Scientist: The site on 2-amino-4-hydroxy-6-hydroxymethyldihydropteridine pyrophosphokinase (HPPK) from an unclassified Bacteroidota poses a mixed problem. It has a greasy, partly aromatic surface, exposed backbone that can hydrogen-bond, and lysines at one edge. A binder has to cover the grease without leaving those polar groups and charges badly matched. Here are the two chains.

Target sequence: MAEVYLLLGSNMGDRQRFLKEAARLLQEQAGRILERSSIYETEPWGFTSKDIFLNQVLLAETSLNPYELLKVIKAIETKLGRIGKNQRYIPRCIDIDILFYNDEVYFSDDLVIPHPRLHDRMFTLVPLNEIAPDYLHPILKKTIRELVNLCTDKLMVKKYLKNTATK

Starting binder: QTNKIYKEYEEFMKKMEEAAKSGNYSLEDMEEKHKKLIEELEKRAGNSKNAKILIELIILRFVFFLKDLQ

Predicted complex (target, then binder):
């Protein structure tokens, strides 16, 4: 069994419902969800708010290898987005990114783990820090807490508390 | 290919960490050796997107390592 950290994001439609459905499908098809962060919203920077995401980090336990896990993730994104074969310009309703797979490193054509930009993105680091502050980044050799302190991303990230869902 | 780049870099960093623990090191010497290694790795990476991404991460790891020594 492997422990994996996943970043879920939604910026269109009923964003909270898409996060919930993605987590449900991940538990059915990828493995048991061990922990979930709060849901966070990124405050707009500058003049526009059209790319406002809700983000949540999950810790899951899986028997899938990273390649199998990626295939399941892509299938879930397609199912919830209904965009895969359409070719229309329709924003995706859900994104699922692999942040970490155990402490392993993969840099192949179709698989990059750890996620190559997580250390630069407060919308990733904040929810990740909530559930894994002492996790050691396998390449950078810094904990998530340390990466939060080092990050220069100025976007404000706040817990999404309106219409609070019960767990 | 990128696995070989990462393995070689890990071996380099193991040596740097051992030197730091012993107290027998020069920051200038470490920086010079690291620069030469990165130049070699960049040549081997060519236009590979994932190799370039990996090289950016290992450079950042070295920056963090040096800051911790100071």
């Amino acid at each position: 069994m492997a422990e994996v950290y996943l970043l879920l994001g939604s910026n269109m439609g009923d964003r909270q419902r898409f996060l919930k459905e993605a987590a449900r499908l991940l538990q059915e098809q990828a493995g048991r969800i061990l922990e979930r962060s709060s849901i966070y919203e990124t405050e707009p920077w500058g003049f526009t708010s059209k790319d406002i995401f809700l983000n949540q980090v999950l810790l899951a336990e899986t028997s899938l290898n990273p390649y199998e896990l990626l295939k399941v993730i892509k299938a879930i994104e397609t199912k919830l987005g209904r965009i895969g074969k359409n070719q229309r310009y329709i924003p995706r309703c859900i994104d699922i990114d692999i942040l970490f797979y155990n402490d392993e490193v993969y840099f192949s054509d179709d698989l990059v783990i750890p996620h190559p930009r997580l250390h630069d993105r407060m919308f990733t680091l904040v929810p990740l820090n909530e559930i894994a502050p002492d996790y050691l980044h396998p390449i950078l050799k810094k904990t998530i807490r340390e990466l939060v302190n080092l990050c220069t991303d100025k976007l404000m990230v706040k817990k999404y508390l309106k219409n609070t869902a019960t767990k | 290919q990128t696995n070989k780049i990462y393995k070689e870099y890990e071996e380099f960093m193991k040596k740097m960490e051992e030197a730091a623990k012993s107290g027998n090191y020069s920051l200038e010497d470490m920086e010079e050796k690291h620069k030469k290694l990165i130049e070699e790795l960049e040549k081997r990476a060519g236009n590979s997107k994932n190799a370039k991404i990996l090289i950016e991460l290992i450079i950042l790891r070295f920056v963090f390592f040096l800051k911790d020594l100071q």

Colleague: The structures are modelled, and every verdict on binding comes from a computed score of the predicted interface, not from a measurement. In the starting model, binder helix 3 does most of the work. I53, L54 and L57 cover target F107, L60 and F64 reach target L140, and D68 forms a salt bridge with target K142. On helix 1, T2 and Y6 add contacts.

Scientist: Take N50R+I53L+L54A first, all on helix 3. N50's side chain hydrogen-bonds to the backbone of target S108, I53 sits against target F107 and P116, and L54 lies on F107. What happens?

Colleague: The design is predicted to bind much worse, so the start remains the current lead. R50 spreads over target S108, D109 and V112 and hydrogen-bonds to the backbone of D109. L53 keeps P116 but loses F107, while A54 still meets F107. A likely reason is that the smaller side chain at 54 covers less of the greasy surface, though the three substitutions can't be separated.

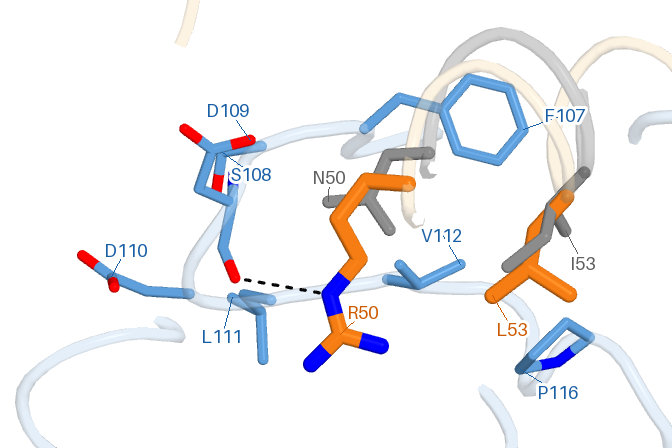
Close-up of N50R and I53L near target F107, S108, D109 and P116, with the old side chains gray, the new ones orange and the target's residues blue. Only one of the repeated predictions is pictured each time, with dashes for its possible hydrogen bonds; the text follows the consensus of the predictions, so the two can differ.

Scientist: Next is A19L+N50A+F64Y. A19, on helix 1, has no steady target contact. N50 has that hydrogen bond to the S108 backbone, and F64 rests against target L140, K142 and L150.

Colleague: Computed binding goes up, and all three substitutions carry forward into the current lead. L19 still has no steady contact with the target. A50 gives up the hydrogen bond but now touches target F107 and S108, and Y64 keeps all of F64's contacts. Perhaps a small nonpolar residue suits position 50 better than a polar one, but the gain belongs to the set.

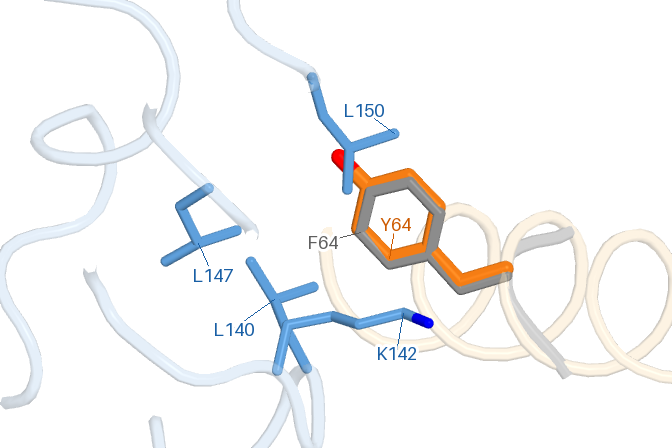
Close-up of F64Y with target L140, K142, L147 and L150.

Scientist: Then how about something large in that spot: A50Y+I58A+K67R? A50 touches target F107 and S108, I58 only grazes target I139, and K67 has no steady contact.

Colleague: This one is expected to hurt, so the lead stands. Y50 actually gains contacts, reaching target D109, D110 and V112 as well, with hydrogen bonds to D110's side chain and backbone. A58 touches nothing steadily, and R67 only brushes target L150. Meanwhile T2 and Y6 lose their hydrogen bonds to the target's backbone. The bulk of tyrosine may disturb the fit elsewhere, but the contacts don't prove it.

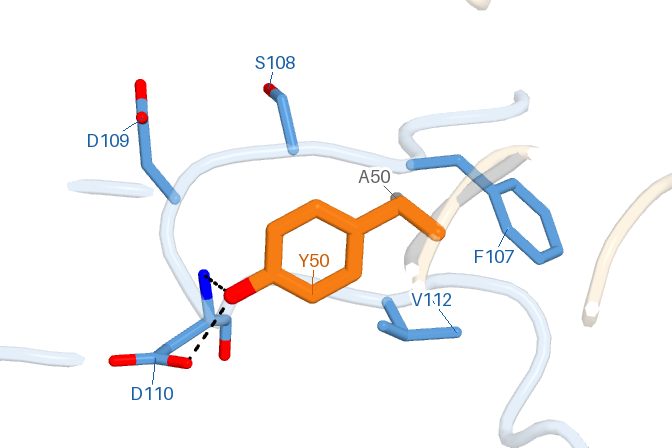
Close-up of A50Y with target F107, S108, D109, D110 and V112.

Scientist: Now Y6E+L54Q+L60A. Y6 on helix 1 lies against target V105 and I139 and hydrogen-bonds to the backbone of P138. L54 covers target F107, and L60 covers target H119 and L140.

Colleague: By the model, this design is less likely to bind, and the lead is unchanged. E6 loses every steady contact, Q54 stays on target F107, and A60 only skims H119 and L140. L57 picks up target P116, which evidently doesn't compensate. The probable cause is lost greasy coverage, since two nonpolar side chains become polar or small and a tyrosine becomes a charged residue.

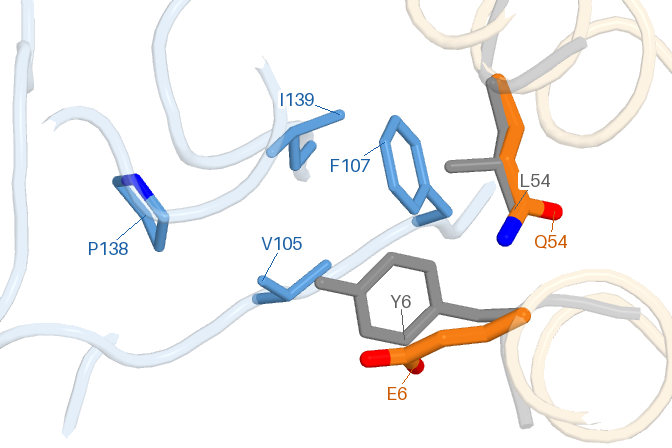
Close-up of Y6E and L54Q with target V105, F107, P138 and I139.

Scientist: What about L57F+R61M+K67L? L57 contacts target F107 and I139. R61 lies along target L140 and K141, with its positive charge close to K141's. K67 has no steady contact.

Colleague: Computed binding drops sharply, and the design is set aside. F57 touches more of the target than leucine did, adding P116, H119, H137 and L140. M61 lies on I139 and L140 but no longer on K141, and L67 still contacts nothing steadily. Those contacts don't explain so large a loss. Phenylalanine may simply be too big for position 57, but R61M could matter just as much.

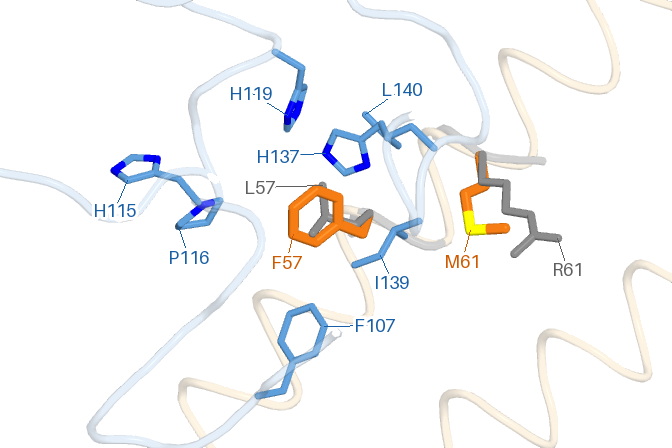
Close-up of L57F and R61M with target F107, P116, H119, I139 and L140.

Scientist: If like charges meet at K141, an acid there looks tempting. Consider A50Y+R61D+D68E, where A50 touches target F107 and S108, R61 sits near K141, and D68 pairs with target K142.

Colleague: The combination is predicted to be strongly deleterious, so the lead holds. D61 keeps target L140 but has no contact with K141, so the opposite charge gains no visible partner. Aspartate's shorter side chain probably explains that. E68 retains the salt bridge with K142. Y50 again spreads over F107, S108, D109 and V112, now with a hydrogen bond to the backbone of D109.

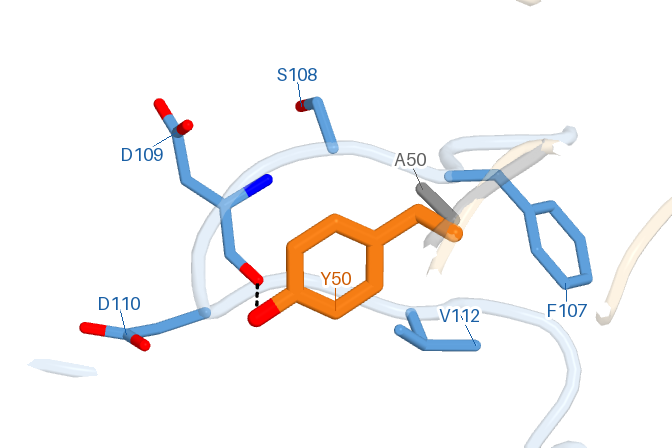
Close-up of A50Y with target F107, S108, D109, D110 and V112.

Scientist: Then K35G+K49R+L60T. K35 on helix 2 and K49 on helix 3 have no steady target contact, while L60 covers target H119 and L140.

Colleague: This is predicted to be about neutral, and the lead is kept. G35 and R49 remain out of contact. T60 holds on to target L140 but lets go of H119, and R61's side chain gains a hydrogen bond to the backbone of I139. That new bond may offset the smaller, more polar residue at 60.

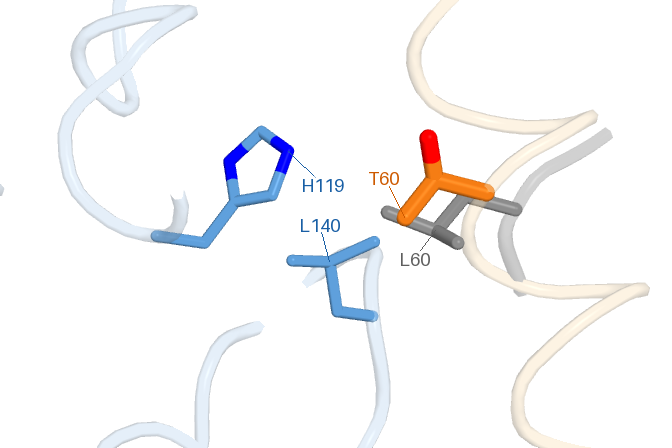
Close-up of L60T with target H119 and L140.

Scientist: Next, L54A+L57M+D68Q. L54 lies on target F107, L57 on F107 and I139, and D68 makes the salt bridge with K142.

Colleague: Here the model expects much weaker binding, so nothing carries over. A54 stays on target F107, but M57 shifts to H119, I139 and L140, and Q68 has no steady contact. I53 also leaves F107, and T2 and Y6 lose their backbone hydrogen bonds. Y6 does gain F107, and R61 a hydrogen bond to I139's backbone. One plausible factor is that neutral glutamine cannot replace the ion pair with K142.

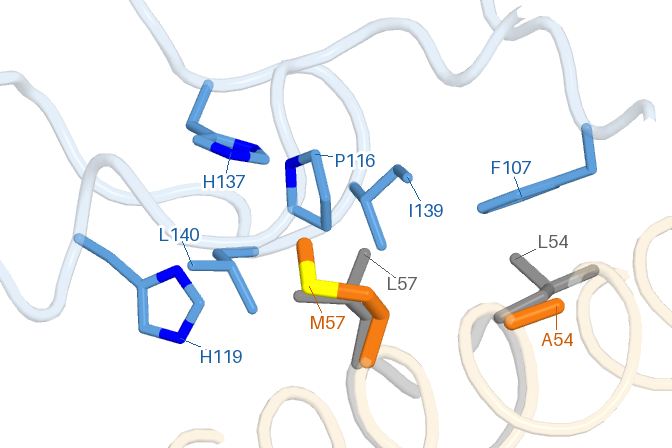
Close-up of L57M and L54A with target F107, H119, I139 and L140.

Scientist: A milder set is L60V+K67H+D68E. L60 contacts target H119 and L140, K67 nothing steadily, and D68 pairs with K142.

Colleague: Computed binding hardly moves, and the lead stays. V60 keeps target L140 but not H119, and H67 remains without a steady contact. E68 preserves the salt bridge, though it now sits near target E146, a like charge. L57 trades F107 for L140, and R61 hydrogen-bonds to I139's backbone. Keeping a nonpolar residue at 60 and an acid at 68 probably limits the damage.

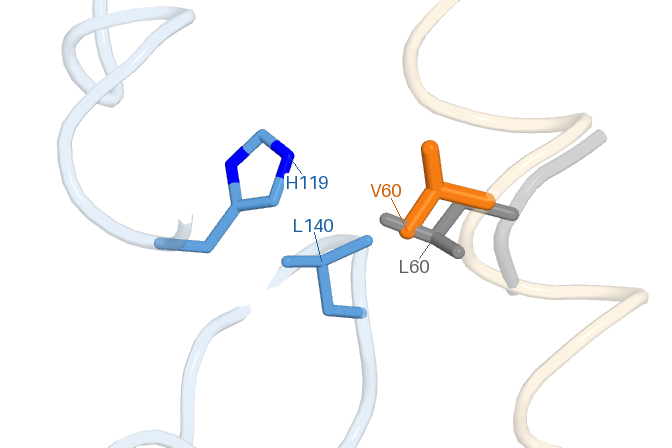
Close-up of L60V with target H119 and L140.

Scientist: What does Y6F+L57I+L60Y do? Y6 has its contacts with target V105 and I139 plus the hydrogen bond to P138's backbone, L57 covers F107 and I139, and L60 covers H119 and L140.

Colleague: No real change is predicted, so the lead is retained. F6 loses the hydrogen bond but keeps both packing contacts. I57 reaches target P116 and L140 as well as F107 and I139. Y60 stays by H119, leaves L140 and hydrogen-bonds to D120, while R61 gains the I139 backbone. Isoleucine resembles leucine in size and greasiness, which may be why 57 accepts it here.

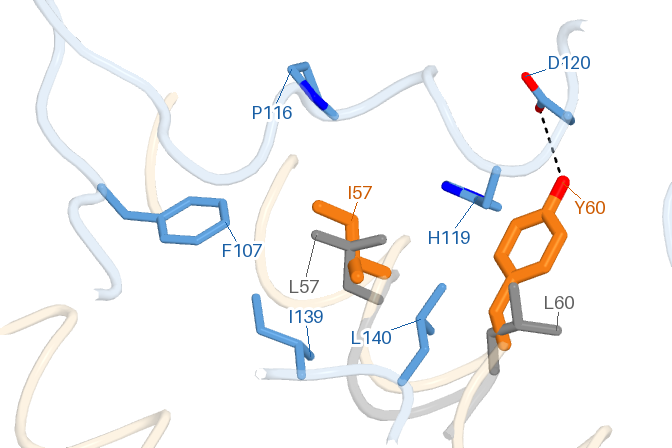
Close-up of L57I and L60Y with target F107, H119, D120, I139 and L140.

Scientist: Now E10S+K49T+D68N. Neither E10 on helix 1 nor K49 has a steady target contact, and D68 has its salt bridge to K142.

Colleague: It is predicted to bind worse, and the lead is unchanged. S10 and T49 still touch nothing steadily. N68 keeps a hydrogen bond to target K142 but has no charge to pair with the lysine. That is the one visible change at the interface, so it is the likeliest cause, though not an isolated one.

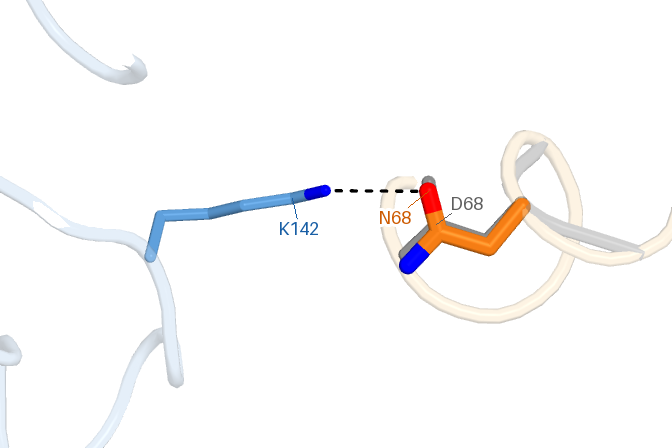
Close-up of D68N with target K142.

Scientist: And Y6M+R61Y+D68Y? That replaces Y6 at target V105, I139 and P138, R61 at L140 and K141, and D68 at K142.

Colleague: The design is far less likely to bind, by the model, and it is dropped. M6 only grazes target I139. Y61 keeps both L140 and K141, yet Y68 has no steady contact. Losing the negative charge opposite K142 is a reasonable suspect, alongside the weakened contact at 6.

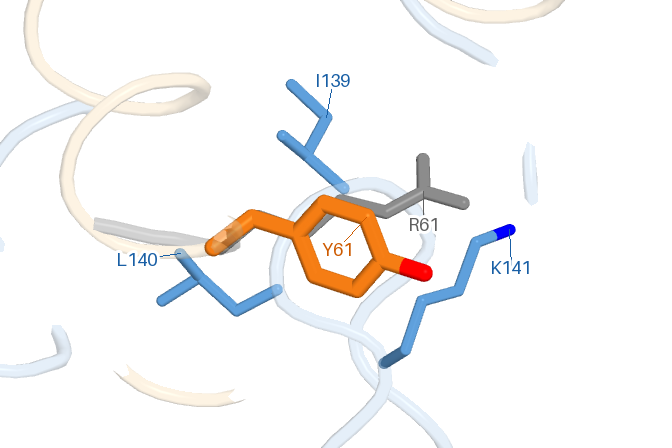
Close-up of R61Y with target I139, L140 and K141.

Scientist: Try L57F+I58M+D68L. L57 lies on target F107 and I139, I58 brushes I139, and D68 pairs with K142.

Colleague: This is expected to hurt, so the lead remains. F57 again touches a wide area: target F107, P116, H119, H137, I139 and L140. M58 has no steady contact, and L68 merely grazes K142. A greasy side chain cannot answer the lysine's charge, which may outweigh the extra contacts at 57.

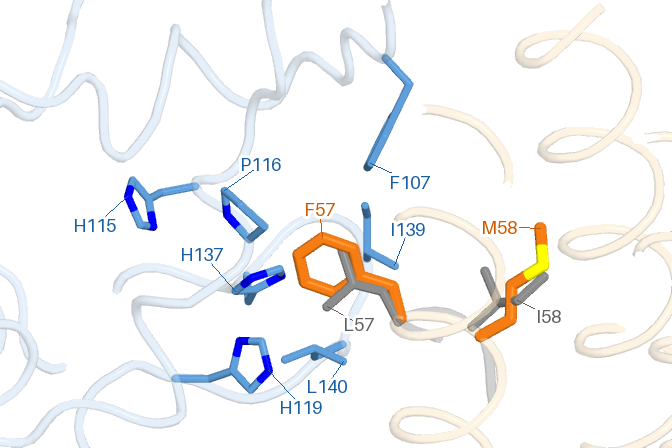
Close-up of L57F and I58M with target F107, P116, H119, I139 and L140.

Scientist: What about L54Y+Y64E+D68Q? L54 covers target F107, Y64 covers L140, K142 and L150, and D68 pairs with K142.

Colleague: A large loss is predicted, and the lead survives. Y54 adds target I139 to F107, but E64 keeps only K142, and Q68 just skims that lysine. Y6 loses I139 and its backbone hydrogen bond, and L60 loses H119, although L57 gains L140. A charged residue at 64 probably suits the greasy L140 and L150 poorly, even with a lysine nearby.

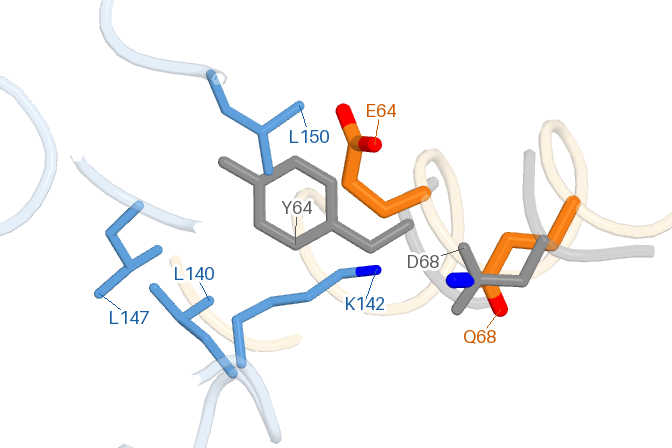
Close-up of Y64E and D68Q with target L140, K142, L147 and L150.

Scientist: Then A50Q+L57I+Y64Q, where A50 meets target F107 and S108, L57 meets F107 and I139, and Y64 meets L140, K142 and L150.

Colleague: Computed binding goes down a long way, so the lead stands. Q50 adds target D109 and hydrogen-bonds to its backbone, and I57 adds L140. Q64 keeps K142 and L150 but loses L140. L60 also drops H119, while R61 gains the I139 backbone. L57I also appears in a roughly neutral design, so suspicion falls more on the two glutamines, which are polar where the surface is largely greasy.

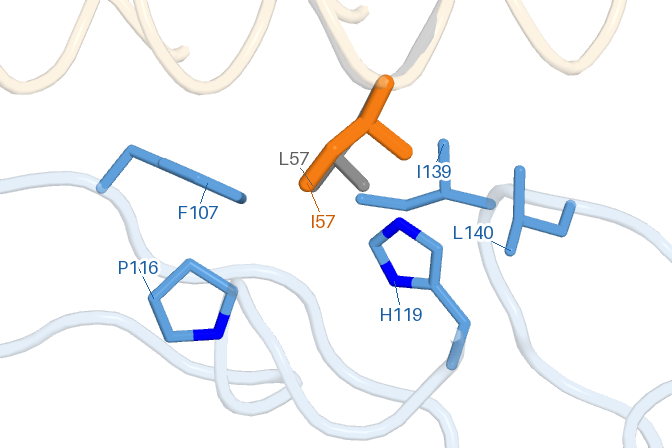
Close-up of L57I with target F107, P116, H119, I139 and L140.

Scientist: Next, Y6L+A51L+I58L. Y6 has target V105, I139 and the P138 backbone; A51 has no steady contact; I58 grazes I139.

Colleague: This set is predicted to be beneficial, and all three substitutions join the current lead. L6 keeps only target V105, giving up I139 and the hydrogen bond. L51 lightly touches F107, L58 still grazes I139, and L57 gains L140. The direct contacts don't fully explain the gain. Added greasy surface at 51 may contribute, but no design isolates it.

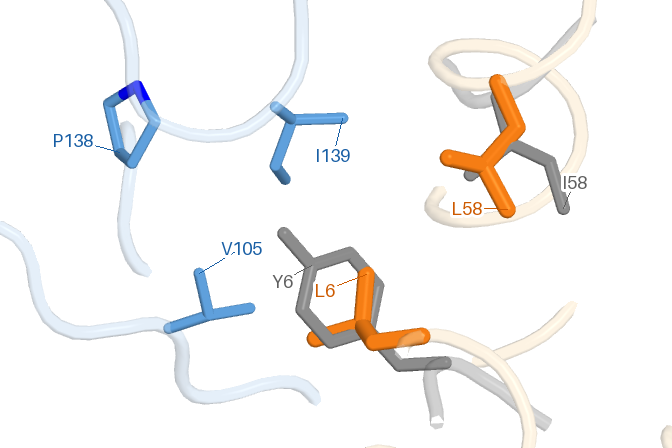
Close-up of Y6L and I58L with target V105, P138 and I139.

Scientist: From that lead, consider A50L+L51G+L54F. A50 touches target F107 and S108, L51 brushes F107, and L54 lies on F107.

Colleague: The model predicts worse binding, so the lead is kept. L50 stays on target S108 but loses F107, and G51 touches nothing. F54 adds I139, and R61 gains a hydrogen bond to that residue's backbone, but T2 loses its own to F107. Leucine may be too large for position 50, though the glycine could also be to blame.

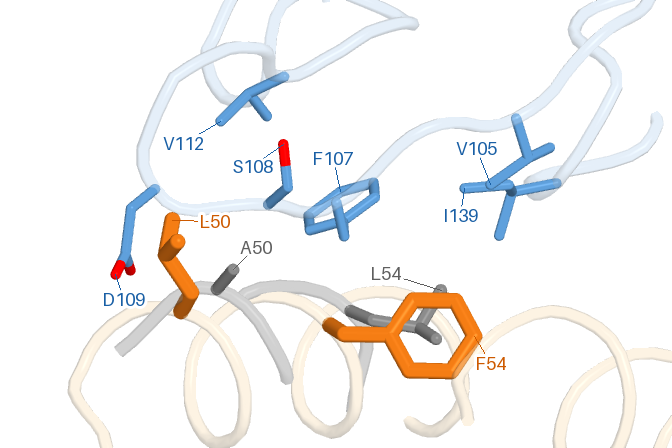
Close-up of A50L and L54F with target F107, S108, D109 and I139.

Scientist: So which sequence comes out on top, and how does it differ from the start?

Colleague: The best is the lead carrying Y6L+A19L+N50A+A51L+I58L+F64Y, predicted to bind better than the start.

Best design: QTNKILKEYEEFMKKMEELAKSGNYSLEDMEEKHKKLIEELEKRAGNSKALKILIELLILRFVYFLKDLQ

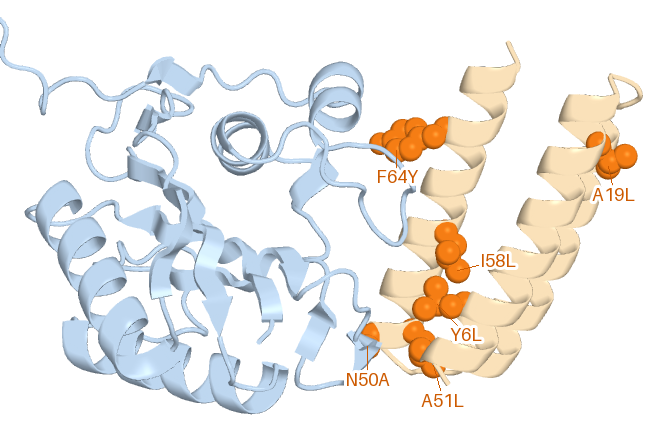
The whole final complex, with the target pale blue, the binder pale orange and the side chains that differ from the start shown as orange spheres.

Scientist: What does this target want from a binder, then?

Colleague: The predictions favor a greasy helix 3 with an acid near its end. At 54, leucine over target F107 is the safest choice: alanine, glutamine, tyrosine and phenylalanine all come in losing sets. At 57, leucine is favored and isoleucine may be tolerated, while phenylalanine and methionine appear only in designs that lose. More contacts there don't mean better predicted binding.

Scientist: And the positions around them?

Colleague: Position 50 favors small alanine; arginine, tyrosine, glutamine and leucine all sit in losing designs, even when they gain hydrogen bonds. Position 60 is more forgiving, since valine, threonine and tyrosine appear in neutral sets, though alanine falls in a worse one. At 64, keep an aromatic residue against target L140 and L150, and avoid glutamate or glutamine.

Scientist: What about the charged edge?

Colleague: Keep an acid at 68 for target K142. Aspartate is the safe choice, and glutamate keeps the salt bridge but has mixed results in company. Asparagine, glutamine, leucine and tyrosine all occur in losing sets. Keep R61 despite its closeness to K141, because methionine, aspartate and tyrosine there all accompany large predicted losses. On helix 1, position 6 accepts leucine, and phenylalanine in a neutral set, while glutamate and methionine lose contact in designs that fare worse. Since substitutions came in threes, these are preferences to test singly, not settled rules.